Side chains at the interface of a nanobody and a Holliday junction resolvase

The target, a Holliday junction resolvase, has this sequence: MSQARKHRGYRSQKVVAEYLAANGFAYAESTGAGRQGTDITGTVGIDWEVKARAGFSPGATLKQLKDRGSKLDLKVAVLRLNGQGEASIGDWVALLSFEQLVALLREAGYGDK

The starting binder, a nanobody, has this sequence: QVQLVESGGGLVQAGGSLRLSCAASRSDVRIDVMGWYRQAPGKQRELVADIEEDGSTNYADSVKGRFTIARDNAKNTAYLQMNSLKPEDTAVYYCNALANTPGISWLWGQGTQVTVSS

Backbone model:
């Protein structure tokens, strides 16, 4: 794996952590290279995976998240697609299970009583 | 609505024990996972332990061998037995659960203070 690809992955985690810290997750921090588990700490109850490479498997990514850490946690991947810069983080893709999305939508006030 | 009812905290000397309890307010609801996070003054909340419906457990490294989590599925109640308590275990302990009624919901308790004096 090239050094540039490794650096891009590390930077992407930091950008996610910085965005979260600025948006209500004051203690969000990226984890160090080689640490297993969540890519972002300081966000109690959320297990993160940040991917910045060209290819990924949605199913494998969700399974990785589901099989690690606490099953109490919300499981989210953040995907930086090819051609996306750090300034465009608001357009990076969030990947989570449909069941989790529906639960979040209900909490946000969508849906019938 | 499903609520978590917590009890069992308090003040204890180092080396002592406490048992926390957390019961879902309805027994007719499926609770997939129950567990505790804790938050010490000035620190982030951290996972302590969780237990799945099938009895599978997960523990933070800092409590392995000292804390034991168990659950009674008939009562939708979890228990955290905390032995060999240390001052660094001082925190507010929050019971949490992942319920399925149908559709998943994340449930958070109000928290129980545990204080371990040296």
């Amino acid at each position: 794996m090239s050094q540039a690809r490794k650096h891009r992955g590390y930077r992407s985690q930091k950008v996610v952590a910085e965005y979260l810290a600025a948006n209500g997750f004051a203690y969000a921090e990226s984890t160090g290279a080689g640490r297993q588990g969540t890519d972002i700490t300081g966000t109690v109850g959320i297990d993160w995976e940040v991917k910045a490479r060209a290819g990924f498997s949605p199913g494998a990514t969700l399974k990785q998240l589901k099989d690690r850490g606490s099953k109490l946690d919300l499981k989210v991947a953040v995907l930086r697609l090819n051609g996306q810069g750090e300034a465009s983080i608001g357009d990076w893709v969030a990947l989570l299970s449909f069941e989790q999305l529906v639960a979040l939508l209900r909490e946000a006030g969508y849906g019938d009583k | 609505q499903v609520q978590l009812v917590e009890s069992g905290g308090g003040l204890v000397q180092a080396g002592g024990s406490l048992r926390l309890s957390c019961a879902a307010s309805r027994s007719d609801v499926r609770i997939d996972v129950m567990g505790w996070y804790r938050q010490a003054p000035g620190k982030q909340r951290e996972l302590v332990a969780d237990i799945e419906e099938d009895g599978s457990t997960n523990y933070a490294d800092s409590v392995k061998g000292r804390f034991t989590i168990a659950r009674d599925n008939a009562k939708n109640t979890a228990y955290l037995q905390m032995n060999s308590l240390k001052p660094e275990d001082t925190a507010v302990y929050y019971c949490n659960a992942l319920a399925n009624t149908p559709g998943i919901s994340w449930l958070w308790g109000q928290g129980t203070q545990v204080t371990v004096s040296s």

The site combines target loop residues (Tyr27, Gly42, Val44, Gly45 and Gly69 through Asp73), Leu74 on a strand, and the helical residues Glu99, Gln100, Ala103 and Arg106. Numbering is sequential along each chain and follows no antibody scheme. Nothing here is measured; every structure and outcome is a computed prediction. Replacements are always in the binder, and each mutant is built on the running best, initially the starting nanobody.

The binder bearing Asp50Ser is predicted to engage the target far less tightly than the running best does. Asp50, in CDR2, hydrogen bonds to target Ser70 and rests against target Leu72, whereas the mutant has no reliable placement. Serine is shorter and uncharged, so it may be a poor substitute for the carboxylate. Asp50 stays.

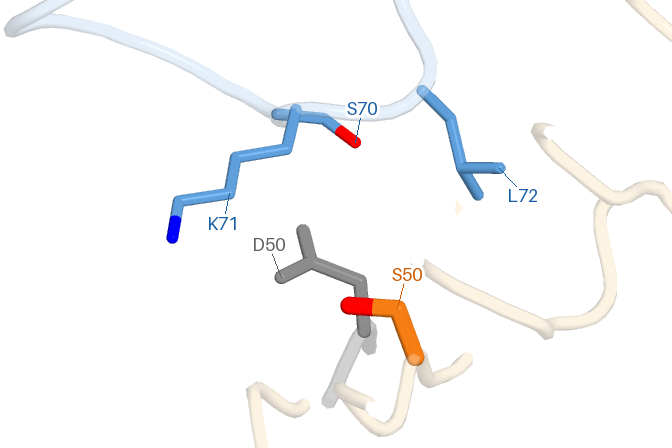
Asp50Ser is shown beside target Ser70, Lys71 and Leu72, with the old side chain gray, the new one orange and target residues blue. Dashes in these pictures mark polar contacts in a single prediction; the discussion ignores those that don't recur across predictions.

Checked in silico, Val33Trp looks like a large downgrade. Val33, in CDR1, lies against target Lys71 and Leu72. With tryptophan the model cannot settle on a binding mode, plausibly because the indole is too bulky for this spot. Valine stays.

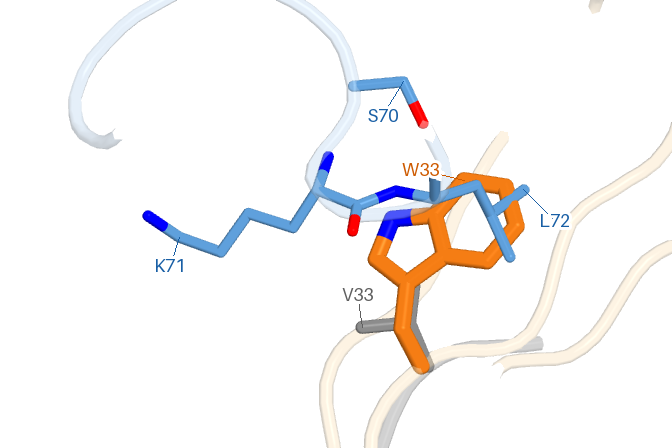
Val33Trp is overlaid on the earlier pose, with target Ser70, Lys71 and Leu72.

Ala97Gly + Trp106Ile, both in CDR3, is predicted to impair binding severely. Ala97 only grazes target Leu72, but Trp106 hydrogen bonds to that residue's backbone and packs against target Leu74, Gln100, Ala103 and Leu104. No dependable complex emerges. Losing the indole is the likelier cause, although the pair does not isolate it, and both replacements are dropped.

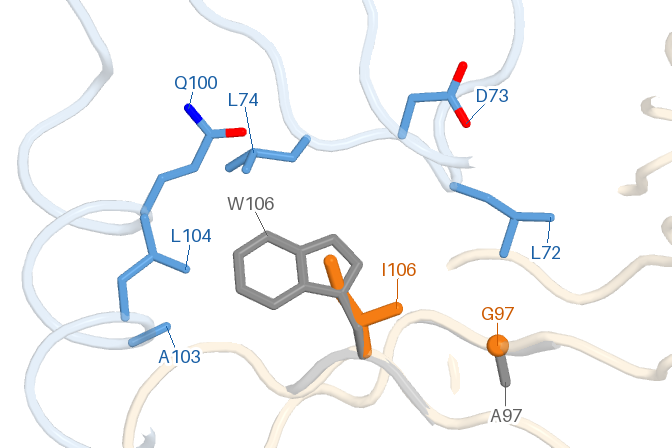
Trp106Ile and Ala97Gly are overlaid on the earlier pose, with target Leu72, Asp73, Leu74, Gln100, Ala103 and Leu104.

There is reason to expect that Asn58Asp makes binding weaker. Asn58, in CDR2, brushes target Gly69 and Ser70, and the mutant's placement is uncertain. Aspartate has nearly the same shape, so its negative charge or its inability to donate a hydrogen bond may be responsible. It is not kept.

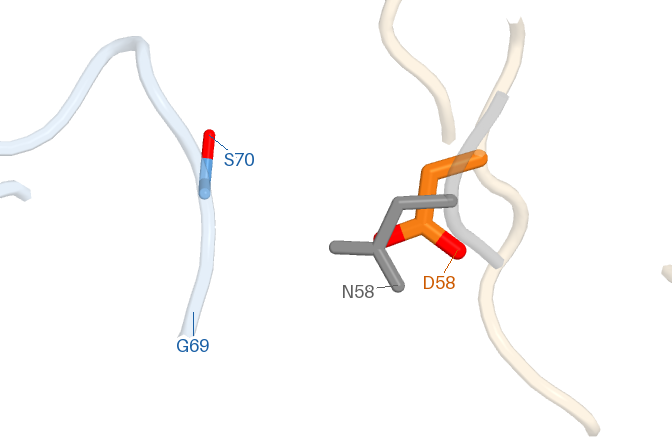
Asn58Asp is shown with target Gly69 and Ser70.

Introducing Asn58Arg + Asn96Ile raises the predicted affinity. Arg58 packs against target Gly69 and Ser70 and hydrogen bonds to the Gly69 backbone, as suits a long donor. Ile96, in CDR3, meets target Leu72 as the asparagine did, but with a nonpolar surface. Elsewhere, binder Leu47, Asp50 and Trp108 lose their packing against target Ser70, Leu72 and Val44, respectively. Either replacement could supply the gain, and together they form the new running best.

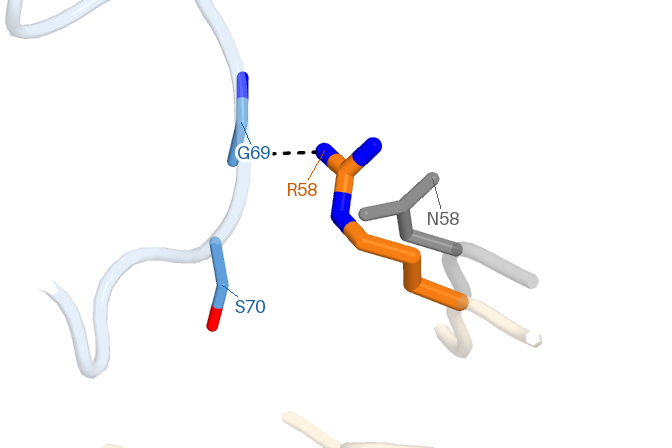
Asn58Arg is shown with target Gly69 and Ser70.

The Asn100Arg variant is predicted to bind more tightly than the running best. Asn100, in CDR3, has no lasting contact with the target, while arginine forms a salt bridge with target Glu99. Its length and positive charge apparently bring an unused acidic partner within reach. Arg100 is carried forward.

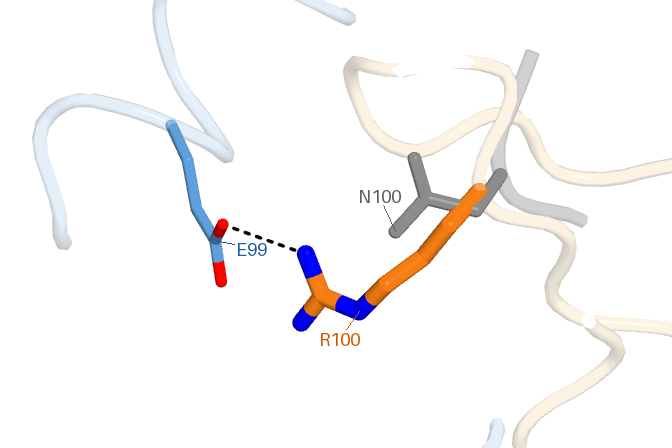
Asn100Arg is shown with target Glu99.

The binder bearing Ser56Lys is expected to engage the target about as tightly as the running best does. Neither side chain at this CDR2 position holds a contact with the target, so the added charge seems to have little to act on. The running best is unchanged.

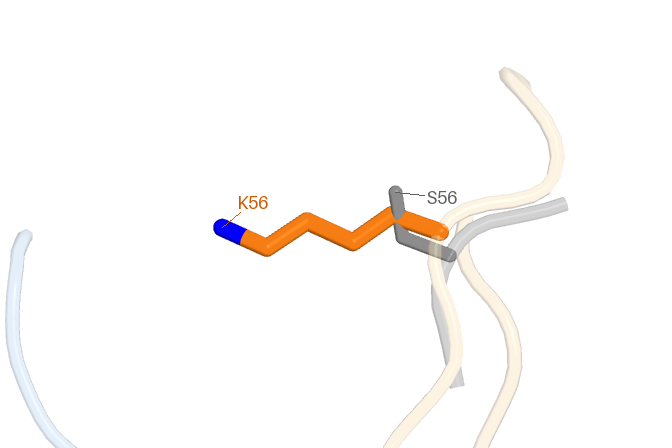
Ser56Lys is shown with no target residue close enough to draw.

In silico, Leu98Tyr + Gly103Gln + Trp106Thr looks like a large step down. Within CDR3, Leu98 skims target Lys71 and Leu72, Gly103 skims target Arg106, and Trp106 holds the target's Leu72 backbone and nearby nonpolar surface. The mutant cannot be placed with confidence. Threonine covers far less area than tryptophan, but the other replacements may also contribute. None is kept.

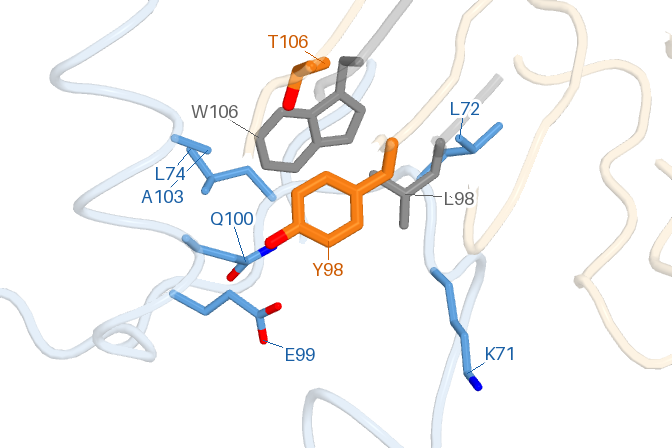
Trp106Thr and Leu98Tyr are shown with target Lys71, Leu72, Leu74, Glu99, Gln100 and Ala103.

Asp50Ser, now in the background carrying Arg58, Ile96 and Arg100, is predicted to impair binding. The hydrogen bond to target Ser70 disappears, and serine makes only glancing contact with target Ser70 and Leu72. The penalty is milder than before, perhaps because the newer residues help hold the complex together. Asp50 stays.

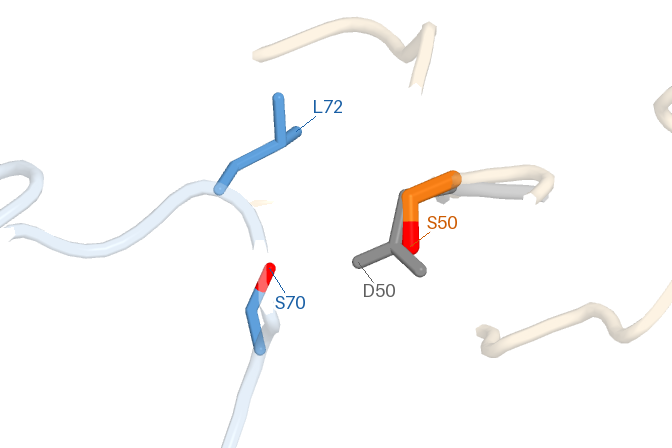
Asp50Ser is shown with target Ser70 and Leu72.

We can expect Ser56Lys + Thr101Asp + Pro102Gly to make binding stronger. None of these positions has a persistent target contact before or after, and binder Ile104 loses its backbone hydrogen bond to target Arg106, so the contacts do not explain the gain. Since Ser56Lys alone made little difference, the CDR3 replacements probably matter, perhaps by changing the loop's shape or flexibility. All three enter the running best.

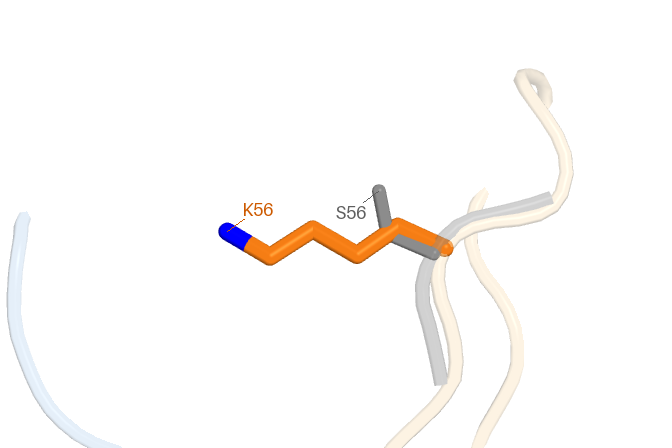
Ser56Lys is shown without target residues, as none lies near enough.

Introducing Trp106Gln lowers the predicted affinity. Glutamine preserves the hydrogen bond to the backbone of target Leu72 but gives up the packing against target Leu74, Gln100 and Ala103. In the framework, binder Gln44 gains a hydrogen bond to the backbone of target Gly42, while binder Tyr37 loses one to target Asp73. A donor alone seems insufficient without the ring's broad surface, and Trp106 stays.

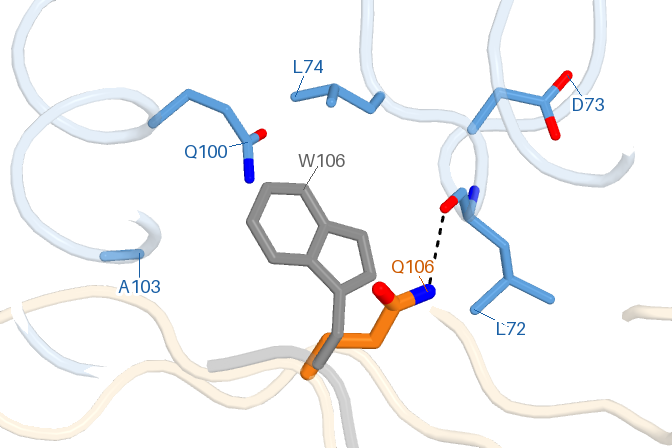
Trp106Gln is shown with target Leu72, Asp73, Leu74, Gln100 and Ala103.

The Asp50Leu + Leu98Met variant is predicted to bind far less tightly than the running best. Leucine at position 50 cannot make the side-chain hydrogen bond to target Ser70, and methionine replaces a residue only lightly touching target Lys71 and Leu72. No convincing complex results. The serine mutants cast suspicion on position 50, though Met98 may share the blame. Both are discarded.

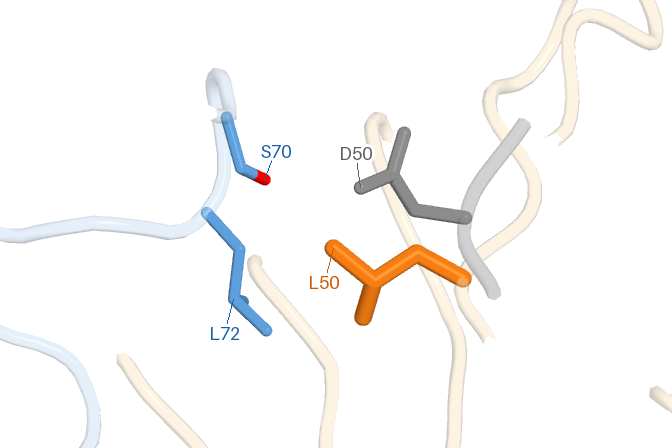
Asp50Leu is shown with target Ser70 and Leu72.

The binder bearing Glu52Tyr is predicted to engage the target much less tightly than the running best does. Glu52, in CDR2, lies against target Lys71. Tyrosine keeps that contact and adds a hydrogen bond to the lysine's backbone, while binder Ile104 gains packing against target Ala103. These contacts do not account for the loss, which may reflect the ring's bulk or the removal of a negative charge beside the lysine. Glu52 stays.

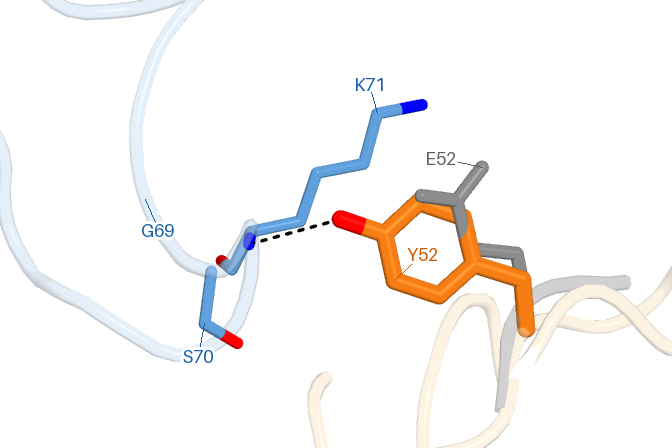
Glu52Tyr is shown with target Gly69, Ser70 and Lys71.

Checked computationally, Val33Ala looks like an upgrade. Alanine still packs against target Lys71 and Leu72. Binder Asp50 regains its contact with target Leu72, although binder Tyr37 loses its hydrogen bond to target Asp73. Together with the tryptophan result, this suggests a tight space where a small side chain lets the target loop sit more comfortably. Ala33 joins the running best.

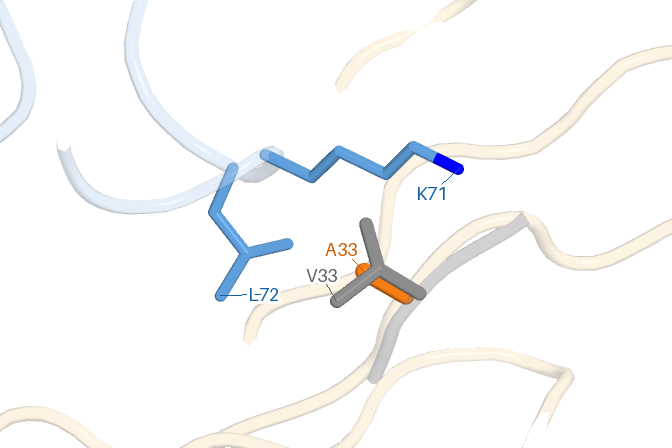
Val33Ala is shown with target Lys71 and Leu72.

Arg58Tyr + Leu98Ser + Trp106Ile is expected to impair binding severely. It replaces the arginine resting on target Ser70, the leucine grazing target Lys71 and Leu72, and the tryptophan spanning the target's loop and helix. The mutant has no trustworthy placement. This fits the earlier losses at position 106, but the three effects cannot be separated, and all are set aside.

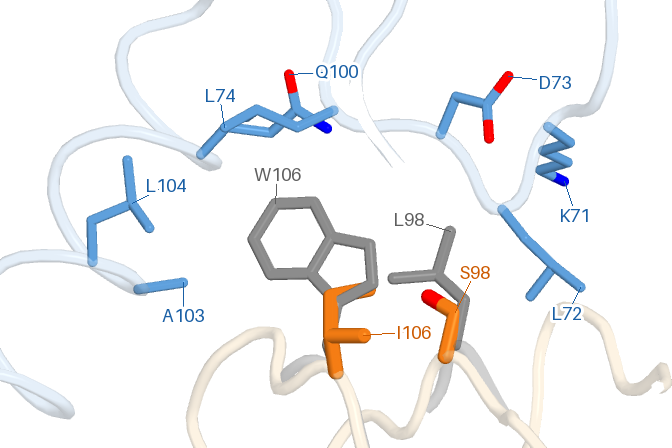
Trp106Ile and Leu98Ser are shown with target Lys71, Leu72, Asp73, Leu74, Gln100, Ala103 and Leu104.

There is reason to expect that Glu52Lys makes binding weaker. The new lysine still lies against target Lys71, so like charges now meet. Binder Asp32 gains contact with target Lys71 and binder Arg58 with target Gly69, while binder Asp50 loses target Leu72. Both lysine and tyrosine remove the acid, suggesting that its charge is useful, though charge alone would not explain the larger penalty for tyrosine. Glu52 is retained.

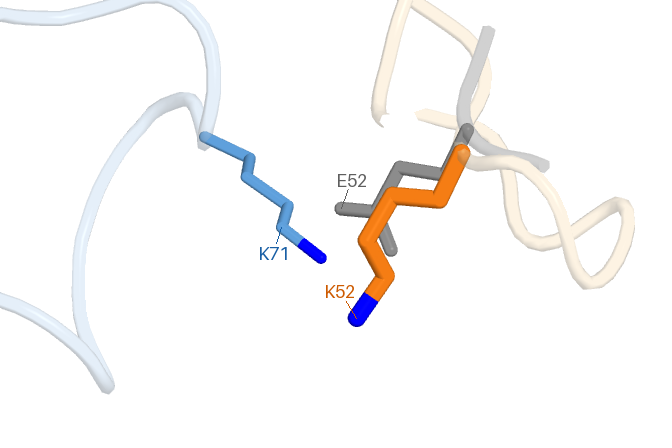
Glu52Lys is shown with target Lys71.

Introducing Trp106Leu lowers the computed affinity. Leucine just reaches target Leu72, losing both the backbone hydrogen bond and the packing against target Leu74, Gln100 and Ala103. Hydrophobic character evidently cannot stand in for the indole's reach and donor group. Tryptophan stays.

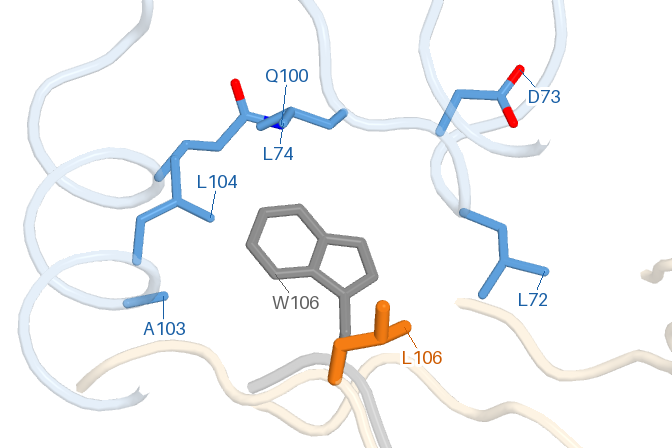
Trp106Leu is shown with target Leu72, Asp73, Leu74, Gln100, Ala103 and Leu104.

The Trp106Val variant is predicted to bind far less tightly than the running best. Valine maintains none of the tryptophan's target contacts. It is shorter than glutamine or leucine, which probably explains the heavier penalty, and it is not kept.

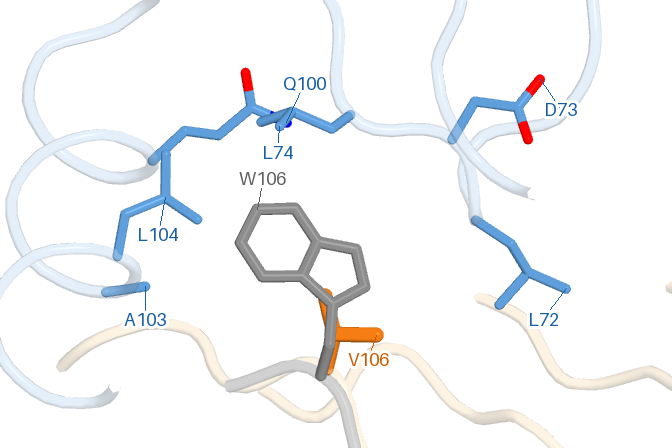
Trp106Val is shown with target Leu72, Asp73, Leu74, Gln100, Ala103 and Leu104.

The binder bearing Glu53Arg is predicted to engage the target more tightly than the running best does. Neither residue at this CDR2 position makes a sustained target contact, so any explanation is tentative. The charge reversal could act at a distance or alter the loop, which also carries binder Glu52 and Asp54. Arg53 is kept.

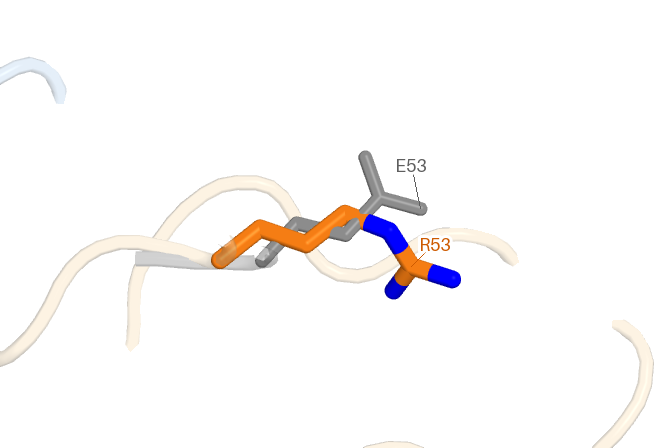
Glu53Arg is shown with no target residue near enough to include.

This mutant is the best design overall, with a confidently modelled interface and far better predicted binding than the start. It carries Val33Ala + Glu53Arg + Ser56Lys + Asn58Arg + Asn96Ile + Asn100Arg + Thr101Asp + Pro102Gly.

Its sequence is: QVQLVESGGGLVQAGGSLRLSCAASRSDVRIDAMGWYRQAPGKQRELVADIERDGKTRYADSVKGRFTIARDNAKNTAYLQMNSLKPEDTAVYYCIALARDGGISWLWGQGTQVTVSS

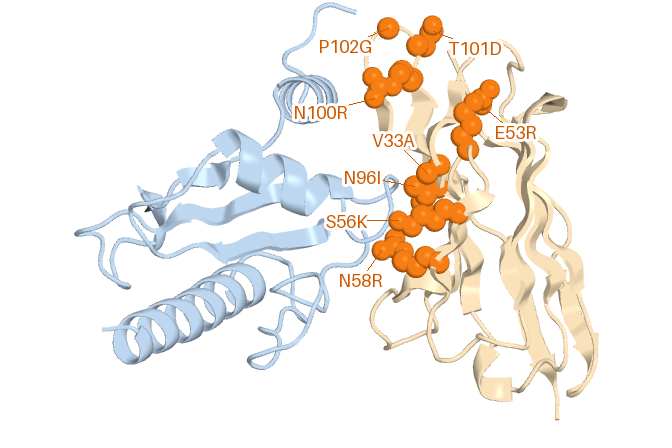
The final complex has the target in pale blue, the binder in pale orange and the side chains that differ from the start as orange spheres.

The predictions favor a binder that surrounds the target loop from Gly69 to Asp73 and reaches across to the helix. The clearest requirement is tryptophan at binder position 106, which both hydrogen bonds to the backbone of target Leu72 and covers target Leu74, Gln100 and Ala103. Around the side chain of target Leu72, the favored design has a small residue at position 33 and isoleucine at 96, the latter tested only with Arg58. Binder Asp50 serves target Ser70, and binder Glu52 lies along target Lys71 and hydrogen bonds to its backbone.

Long, positive side chains suit other parts of the site. Binder Arg100 pairs with target Glu99. In the final model, binder Arg58 also forms a salt bridge with target Asp73, and binder Lys56 hydrogen bonds to the backbone of target Gly69, though neither contact appears when the residue is first introduced. Binder Ile104 and Ser105 hold the helix through packing and hydrogen bonds to target Arg106, while framework Tyr37, Gln44 and Arg45 between them cover target Tyr27, Val44 and Leu72.

The predictions argue against shrinking binder Trp106, adding bulk at position 33, giving up the acids at 50 and 52, or placing aspartate at 58. They also caution against judging by contacts alone, since an added hydrogen bond can accompany a large predicted loss, and replacements that make no steady contact can bring a predicted gain.